Target, the CENP-V/GFA domain-containing protein from Aulographales: MSEQKHEPVLPAEDPDAPKYTYTGNCHCAANVFTADFTSGPNEGAQATCCNCSICSKNGDHFVYTKDANVTFLKGGIDNGLTKYEFGPKRIAHYFCPTCGTSMCARSVDPTFFPGMTALNVRAFKDIDMQAVALRQVNGKAHGDPYPH
Starting antibody, the first template, VH then VL: VH: QVQLQQSDAELVKPGASVKISCKASGYDFTEGFIHWAKQKPEQGLEWIGYINPLNGYTKYNEKFKGKATLTADKSSSTAYMQLNSLTSEDSAVYFCKRGGPRHWGQGTTLTVSS VL: DIQMTQSPASLSVSVGETVTITCRASENIYNNLAWYQQKQGKSPQLLVYATSKLVDGVPSRFSGSGSGTQYSLKINSLQSEDFGSYYCQHRLNGRLTFGGGTRLEIK

This is the structural model for those sequences.
């Protein structure tokens, strides 16, 4: 059995490469974003399925892009989403307080994936989820165990 | 230096089948869909479908279900489109295209002639 | 499915003129629209993506604009190398949808 990586694999990206724009929103549409990808989840990019405690409970399937490629048209990380941190507080997860949709995550640790936004593909509008290939990541093996 | 190199032009008879290839280089073949499109003379581009080379998942334009079959061989970094039960309406240039907006193959001309 | 209506289907113009090609979507496509140029016998070449972002190396006489359901490609001061066919393209759920095309011919 080949060992899976414990961390998400960030795509190599030419900053000048042409990109497709995805849109997403929480179920109640209080939070709306666009996100640009050279290759997104419906262009063949894998989404990360992490087995850590929070990702397991949320059912998050993450794709990654730079913060600059994500724009909130309504609500957002500072204006509408609730931030959740736990344990060593390295990662902030953001969800809609009204409808509960898990939207995205960002590192709050400058030594750990700075400048990147993890977007839950389930929050994307008009996504073909059957086309999204999953990459399993063993995030549970990193850091102290979380009892819940 | 992403490149999609398609197989040579084909001249075939009605009722036959043909298999067009698209060999990818310059990137990880499993990290993007391969799309196929049809262009008849004096007509626009029609999307046929895509394949995810990683797992073989396909999605087709309904118009081409039964006509086209998409496959991929990871070991050779090559995608294939088979067209069955050919008629003159299948005469066209066929393109493969990487996922994302930029990269196309050079096209393969198919002529179906009695 | 989203329908893309591109106009005009063909256009005869002289070098130096300004041309606008339009593409109308049947519903909001959130600026996810690309423009391609295709020379006879060649594959399409990307000019513009995300409505208005010019691909590196494309002359600045090309510009894209639009929002919602209405999008345009403008070519200022046409050059002889600009004649050919132009297509808009949208992506939804992994599917590609092309406009019907515009043949730009010398007058």

Where does this antibody sit? It covers a patch built mostly of loops, with strand and helix residues alongside. The patch mixes acidic residues (D36, E43, D126, D128) with less polar ones (V9, P18, Y20, A131). In the starting design, VH F33 packs on target N42, E43 and G44, while VH K59 forms a salt bridge with target D128. On the other side, VL N32 and VL R91 meet target T21 and its neighbors. The structures are models and the binding effects are predictions drawn from them; nothing here is measured. Residues are numbered sequentially along each chain.

VL N32Q

VL N32, in CDR-L1, packs on target T21 and hydrogen-bonds to its backbone. What does the substitution N32Q do, keeping the amide but lengthening the side chain?

Prediction: the mutant scores below the template, which stays as it is. Q32 still packs on T21 and hydrogen-bonds to it, and VL E27 gains a salt bridge with target K125. However, VH F33 loses its backbone hydrogen bond with target E43. The longer side chain probably fits less well here.

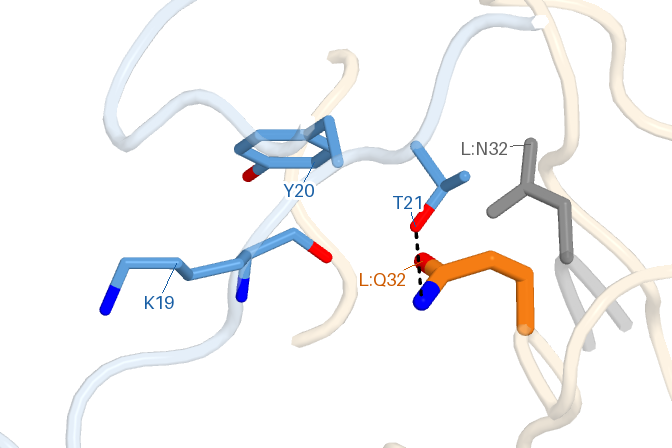
VL N32Q beside target K19, Y20 and T21, with the old side chain in gray, the new one in orange and target residues in blue. Here and below, any dashes link polar atoms that lie close in one sampled model; the text counts only contacts that most of the models share.

VH Y50H with VL L92M

VH Y50, in CDR-H2, lies near target D128 and A131 with little real contact. VL L92, in CDR-L3, packs on target D126. What if Y50H and L92M arrive together?

Prediction: affinity falls sharply, and the template is kept. The model finds no binding arrangement it can trust, so the new contacts cannot be read. Nor can the loss be assigned to either substitution, since they are tried only as a pair.

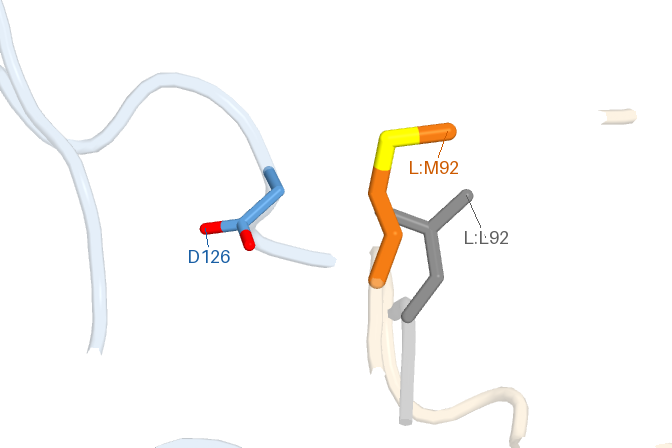
VL L92M beside target D126.

VL N32L

Back at VL N32, which packs on target T21 and bonds to its backbone: what if the amide gives way to a greasy side chain of similar size, N32L?

Prediction: this mutant lands far below the template, which does not change. Again no reliable pose emerges. Leucine cannot make the side-chain hydrogen bond that asparagine makes to T21, and that loss is a likely part of the cause.

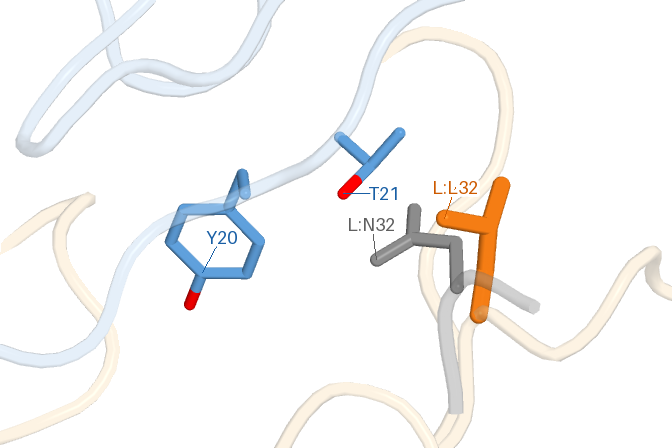
VL N32L beside target Y20 and T21.

VH G100P

VH G100, in CDR-H3, sits close to target Y20, T38 and E43 but makes only slight contact. Does a rigid, less polar residue change matters in G100P?

Prediction: affinity stays about level, so the template remains. P100 now packs on target Y20, while VL Y49 no longer packs on target K19. The gain and the loss may roughly cancel.

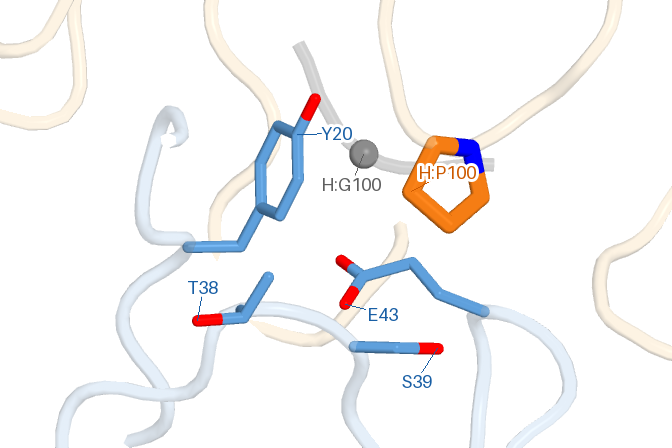
VH G100P beside target Y20, T38, S39 and E43.

VL R91S

VL R91, in CDR-L3, looks busy: it packs on target Y20, Y22 and E43, hydrogen-bonds to the backbone of T21, and forms a salt bridge with E43. What happens when R91S removes the charge and most of the length?

Prediction: there is little difference, and the template carries on. S91 only grazes target Y20, N42 and E43, and VL N93 also loses its bond to the backbone of I127. The contacts alone do not explain so small an effect; the salt bridge may be worth less than it appears.

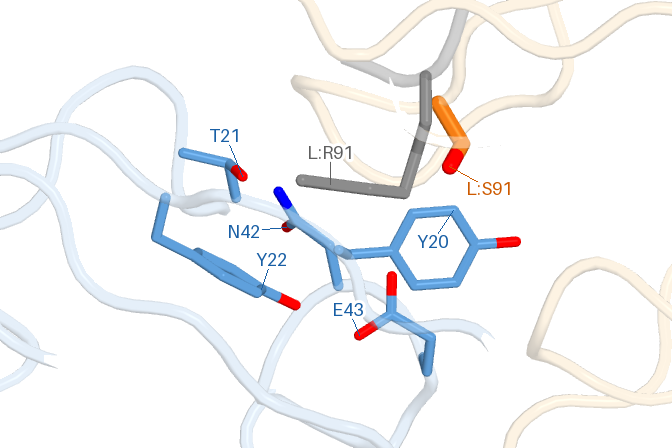
VL R91S beside target Y20, T21, Y22, N42 and E43.

VH G32H

VH G32, in CDR-H1, has no side chain and merely skirts target E43 and G44. What does a polar aromatic ring do there, in G32H?

Prediction: affinity rises, and this mutant becomes the template. H32 comes near target S39 as well as E43 and G44, though its contacts stay light. They explain the gain only in part; perhaps the ring covers surface that glycine leaves open.

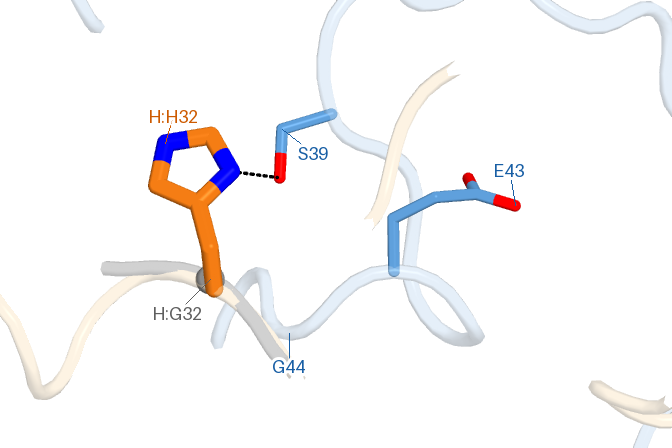
VH G32H beside target S39, E43 and G44.

VH P101Q

VH P101, in CDR-H3, packs on target P18 and Y20. Would a longer, polar side chain serve as well, in P101Q?

Prediction: the mutant scores level with the template and is not carried forward. Q101 keeps its packing on Y20 and hydrogen-bonds to the backbone of target K19, but no longer packs on P18. One kind of contact seems to stand in for another.

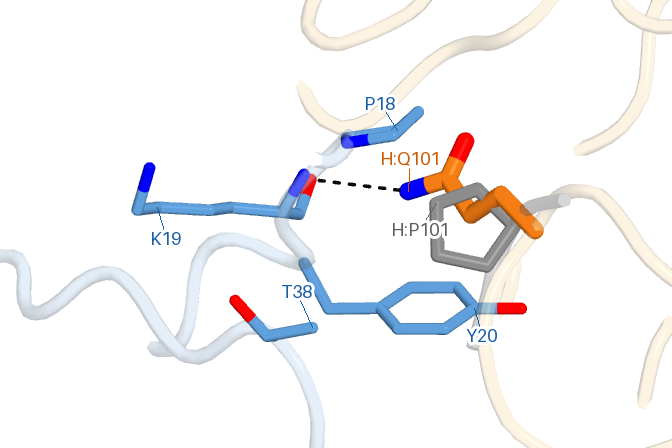
VH P101Q beside target P18, K19, Y20 and T38.

VH G99H

VH G99, in CDR-H3, just reaches target E43. Histidine brings a ring that could meet this acidic residue. What does G99H do?

Prediction: a large fall, with the template left in place. The model offers no dependable pose, so there are no new contacts to describe. The ring is probably too bulky for this spot.

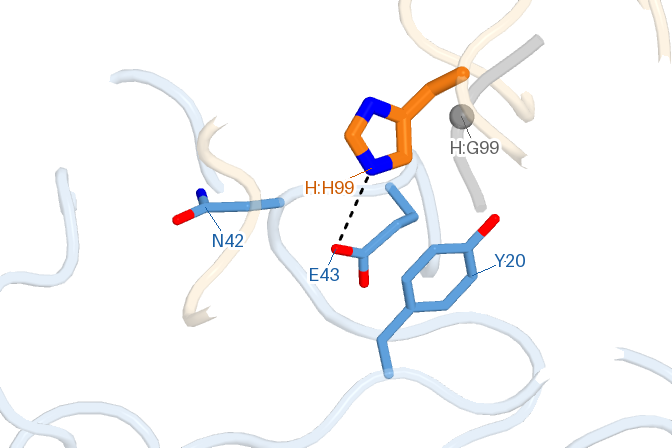
VH G99H beside target Y20, N42 and E43.

VL Y49R

VL Y49, a framework residue, packs on target P18 and K19 and hydrogen-bonds to the backbone of D16. Can arginine, long and positively charged, take its place in Y49R?

Prediction: this one ranks below the template, which holds. On paper R49 does well: it still packs on P18 and K19, bonds to the backbone of K19 and adds a salt bridge with target D36. The contacts do not account for the drop, though placing a positive charge beside K19 may be a cost.

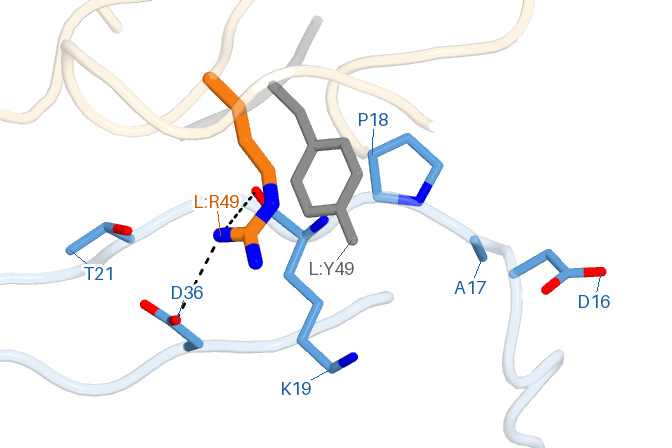
VL Y49R beside target D16, A17, P18, K19, T21 and D36.

VL N93R with VL G94R

VL N93, in CDR-L3, packs on target D126 and I127, shares a backbone hydrogen bond with D126, and bonds through its side chain to the backbone of I127. Next to it, the backbone of VL G94 hydrogen-bonds to target N42. What do two arginines, N93R and G94R, do beside these acidic loops?

Prediction: affinity falls, and the template stands. R93 forms a salt bridge with D126, and R94 packs on D126, I127 and D128, but the earlier hydrogen bonds are gone. The added charge probably does not repay them. The two substitutions cannot be judged separately.

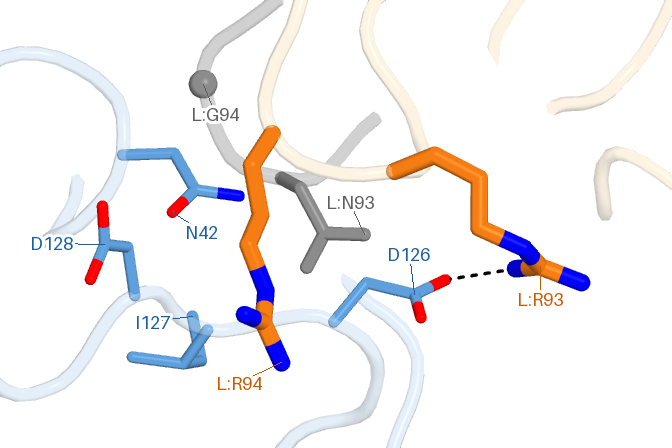
VL N93R and G94R beside target N42, D126, I127 and D128.

VH Y57W with VH G100Y

VH Y57, in CDR-H2, hydrogen-bonds to target D128 and packs on D128, Q130 and A131. VH G100 offers a backbone hydrogen bond to target Y20. Do larger aromatics help at both places, as Y57W and G100Y?

Prediction: no clear change, so the template is retained. W57 repeats every contact of Y57. Y100 packs on target A17 and P18 but gives up the bond to Y20, and VH Y50 and R102 each lose some packing. New surface and lost contacts may balance.

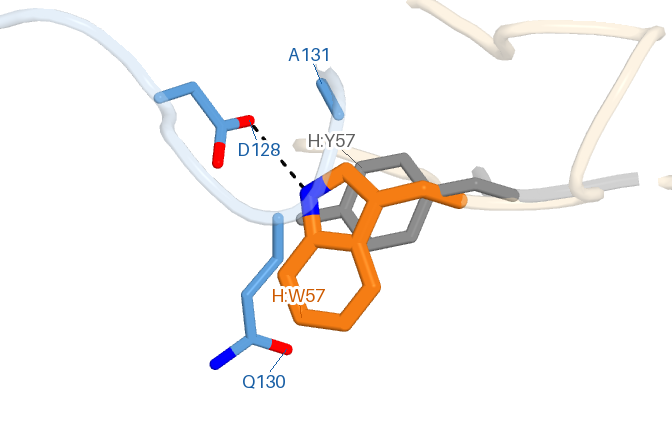
VH Y57W beside target D128, Q130 and A131.

VH G99S

At VH G99, still only brushing target E43, what does a small hydroxyl side chain do, in G99S?

Prediction: the mutant scores above the template and replaces it. S99 packs on E43 and hydrogen-bonds to its backbone. Serine is likely small enough to fit while adding a polar contact that glycine cannot make.

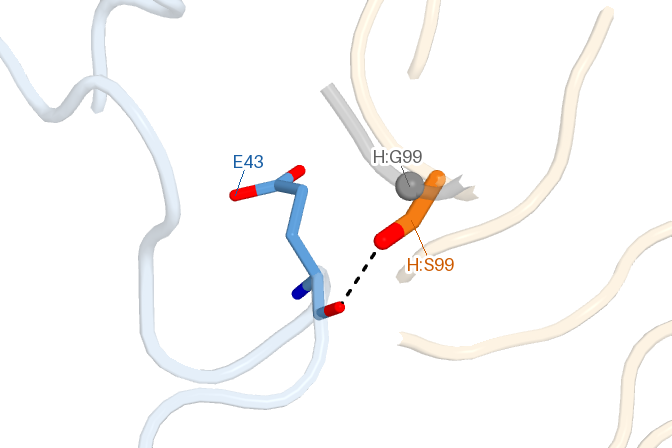
VH G99S beside target E43.

VH P101S

VH P101 packs on target P18 and Y20. What if it shrinks to a small polar residue, in P101S?

Prediction: affinity is about unchanged, and the template stays. S101 scarcely meets P18, and neighboring VH R102 loses its packing there too. The proline's packing seems to contribute little.

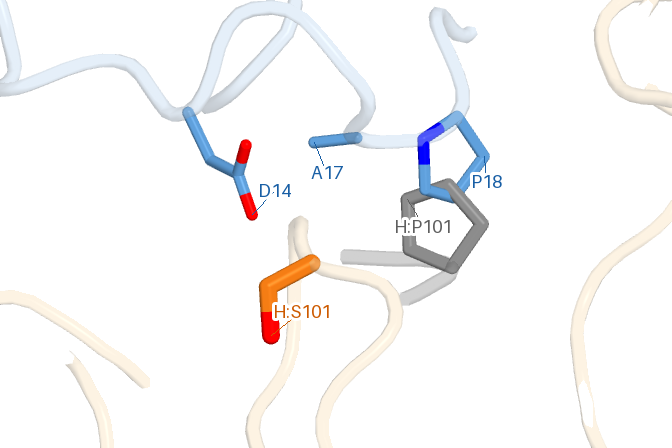
VH P101S beside target D14, A17 and P18, with the old binder laid onto the new pose.

VH E31F with VH L54F

VH E31, in CDR-H1, passes close to target S39, E43, G44 and A45 without firm contact. VH L54, in CDR-H2, packs on target Q46 and A133. What do two phenylalanines, E31F and L54F, do here?

Prediction: affinity rises, and the double mutant becomes the template. F31 packs on target V9 and Q46, and its backbone bonds to S39; F54 keeps both of L54's contacts. Nearby, VH H32 now packs on T38 and S39, though VH Y50 loses its bond to D128. Extra aromatic surface is a plausible reason, but the shares of the two substitutions are unknown.

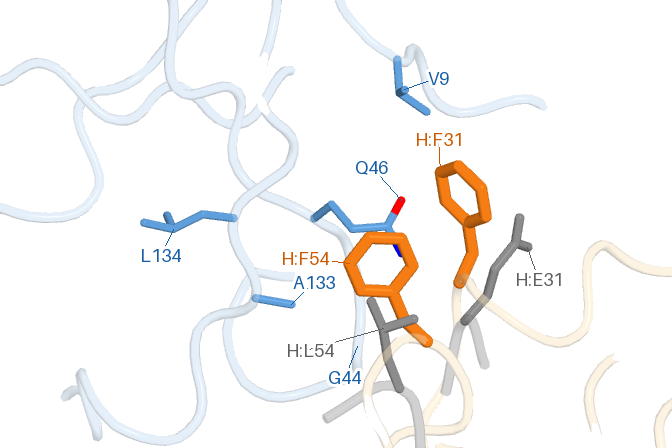
VH E31F and L54F beside target V9, G44, Q46, A133 and L134.

VH P101Y

VH P101 now packs on target P18, K19 and Y20. Does a large aromatic do more, in P101Y?

Prediction: the result is a near tie, and the template is unchanged. Y101 packs on P18 and Y20 but not K19. VH H32 loses its contact with T38, and VL R91 its bond to the backbone of T21. Any benefit of the larger ring is probably offset by these losses.

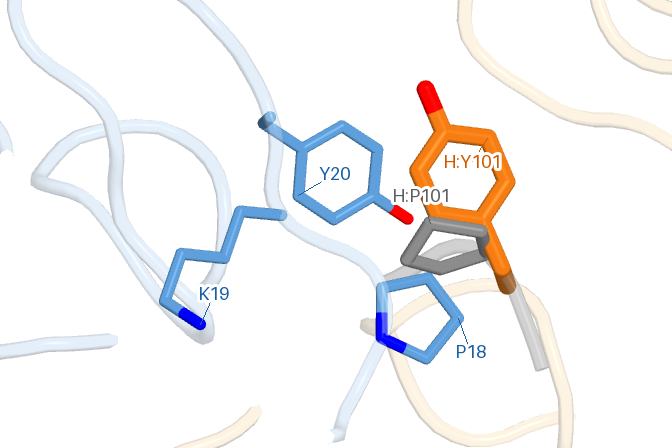
VH P101Y beside target P18, K19 and Y20.

The best design

Which design comes out on top? It is the template carrying VH E31F, G32H, L54F and G99S, with VL unchanged. Its predicted affinity is far above that of the starting antibody.

Final design, VH then VL: VH: QVQLQQSDAELVKPGASVKISCKASGYDFTFHFIHWAKQKPEQGLEWIGYINPFNGYTKYNEKFKGKATLTADKSSSTAYMQLNSLTSEDSAVYFCKRSGPRHWGQGTTLTVSS VL: DIQMTQSPASLSVSVGETVTITCRASENIYNNLAWYQQKQGKSPQLLVYATSKLVDGVPSRFSGSGSGTQYSLKINSLQSEDFGSYYCQHRLNGRLTFGGGTRLEIK

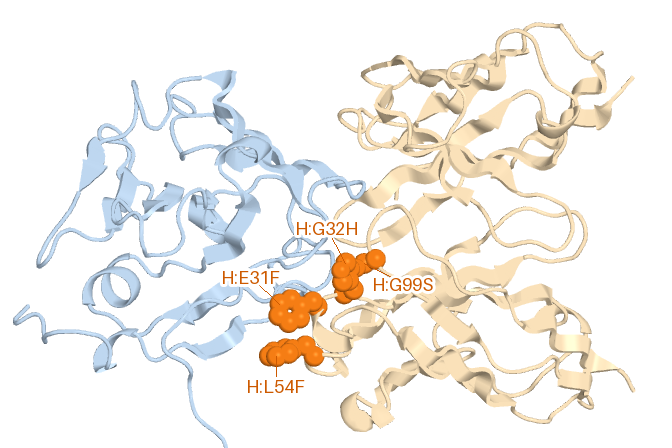
The whole final complex, with the target in pale blue, the binder in pale orange and the side chains that differ from the start as orange spheres.

What this target wants from a binder

Which positions carry the interface? The predictions favor an aromatic CDR-H1 against the loop from target T38 to Q46: H32 helps on its own, while F31 helps only as tested with F54. VH F33, which packs on N42, E43 and G44, is never varied. Beside E43, VH 99 favors a small polar side chain and should not take a bulky ring.

On the VL side, N32 is best kept: a longer amide costs affinity, and a greasy side chain costs far more. Y49 is preferable to arginine, and the arginine pair at 93 and 94 is best avoided, as is Y50H with L92M.

Where is there freedom? VH 101 accepts proline, glutamine, serine or tyrosine with little change. VH 100 accepts proline, and tyrosine when paired with Y57W. VL R91 can become serine at little predicted cost, a reminder that a salt bridge in a model need not decide affinity.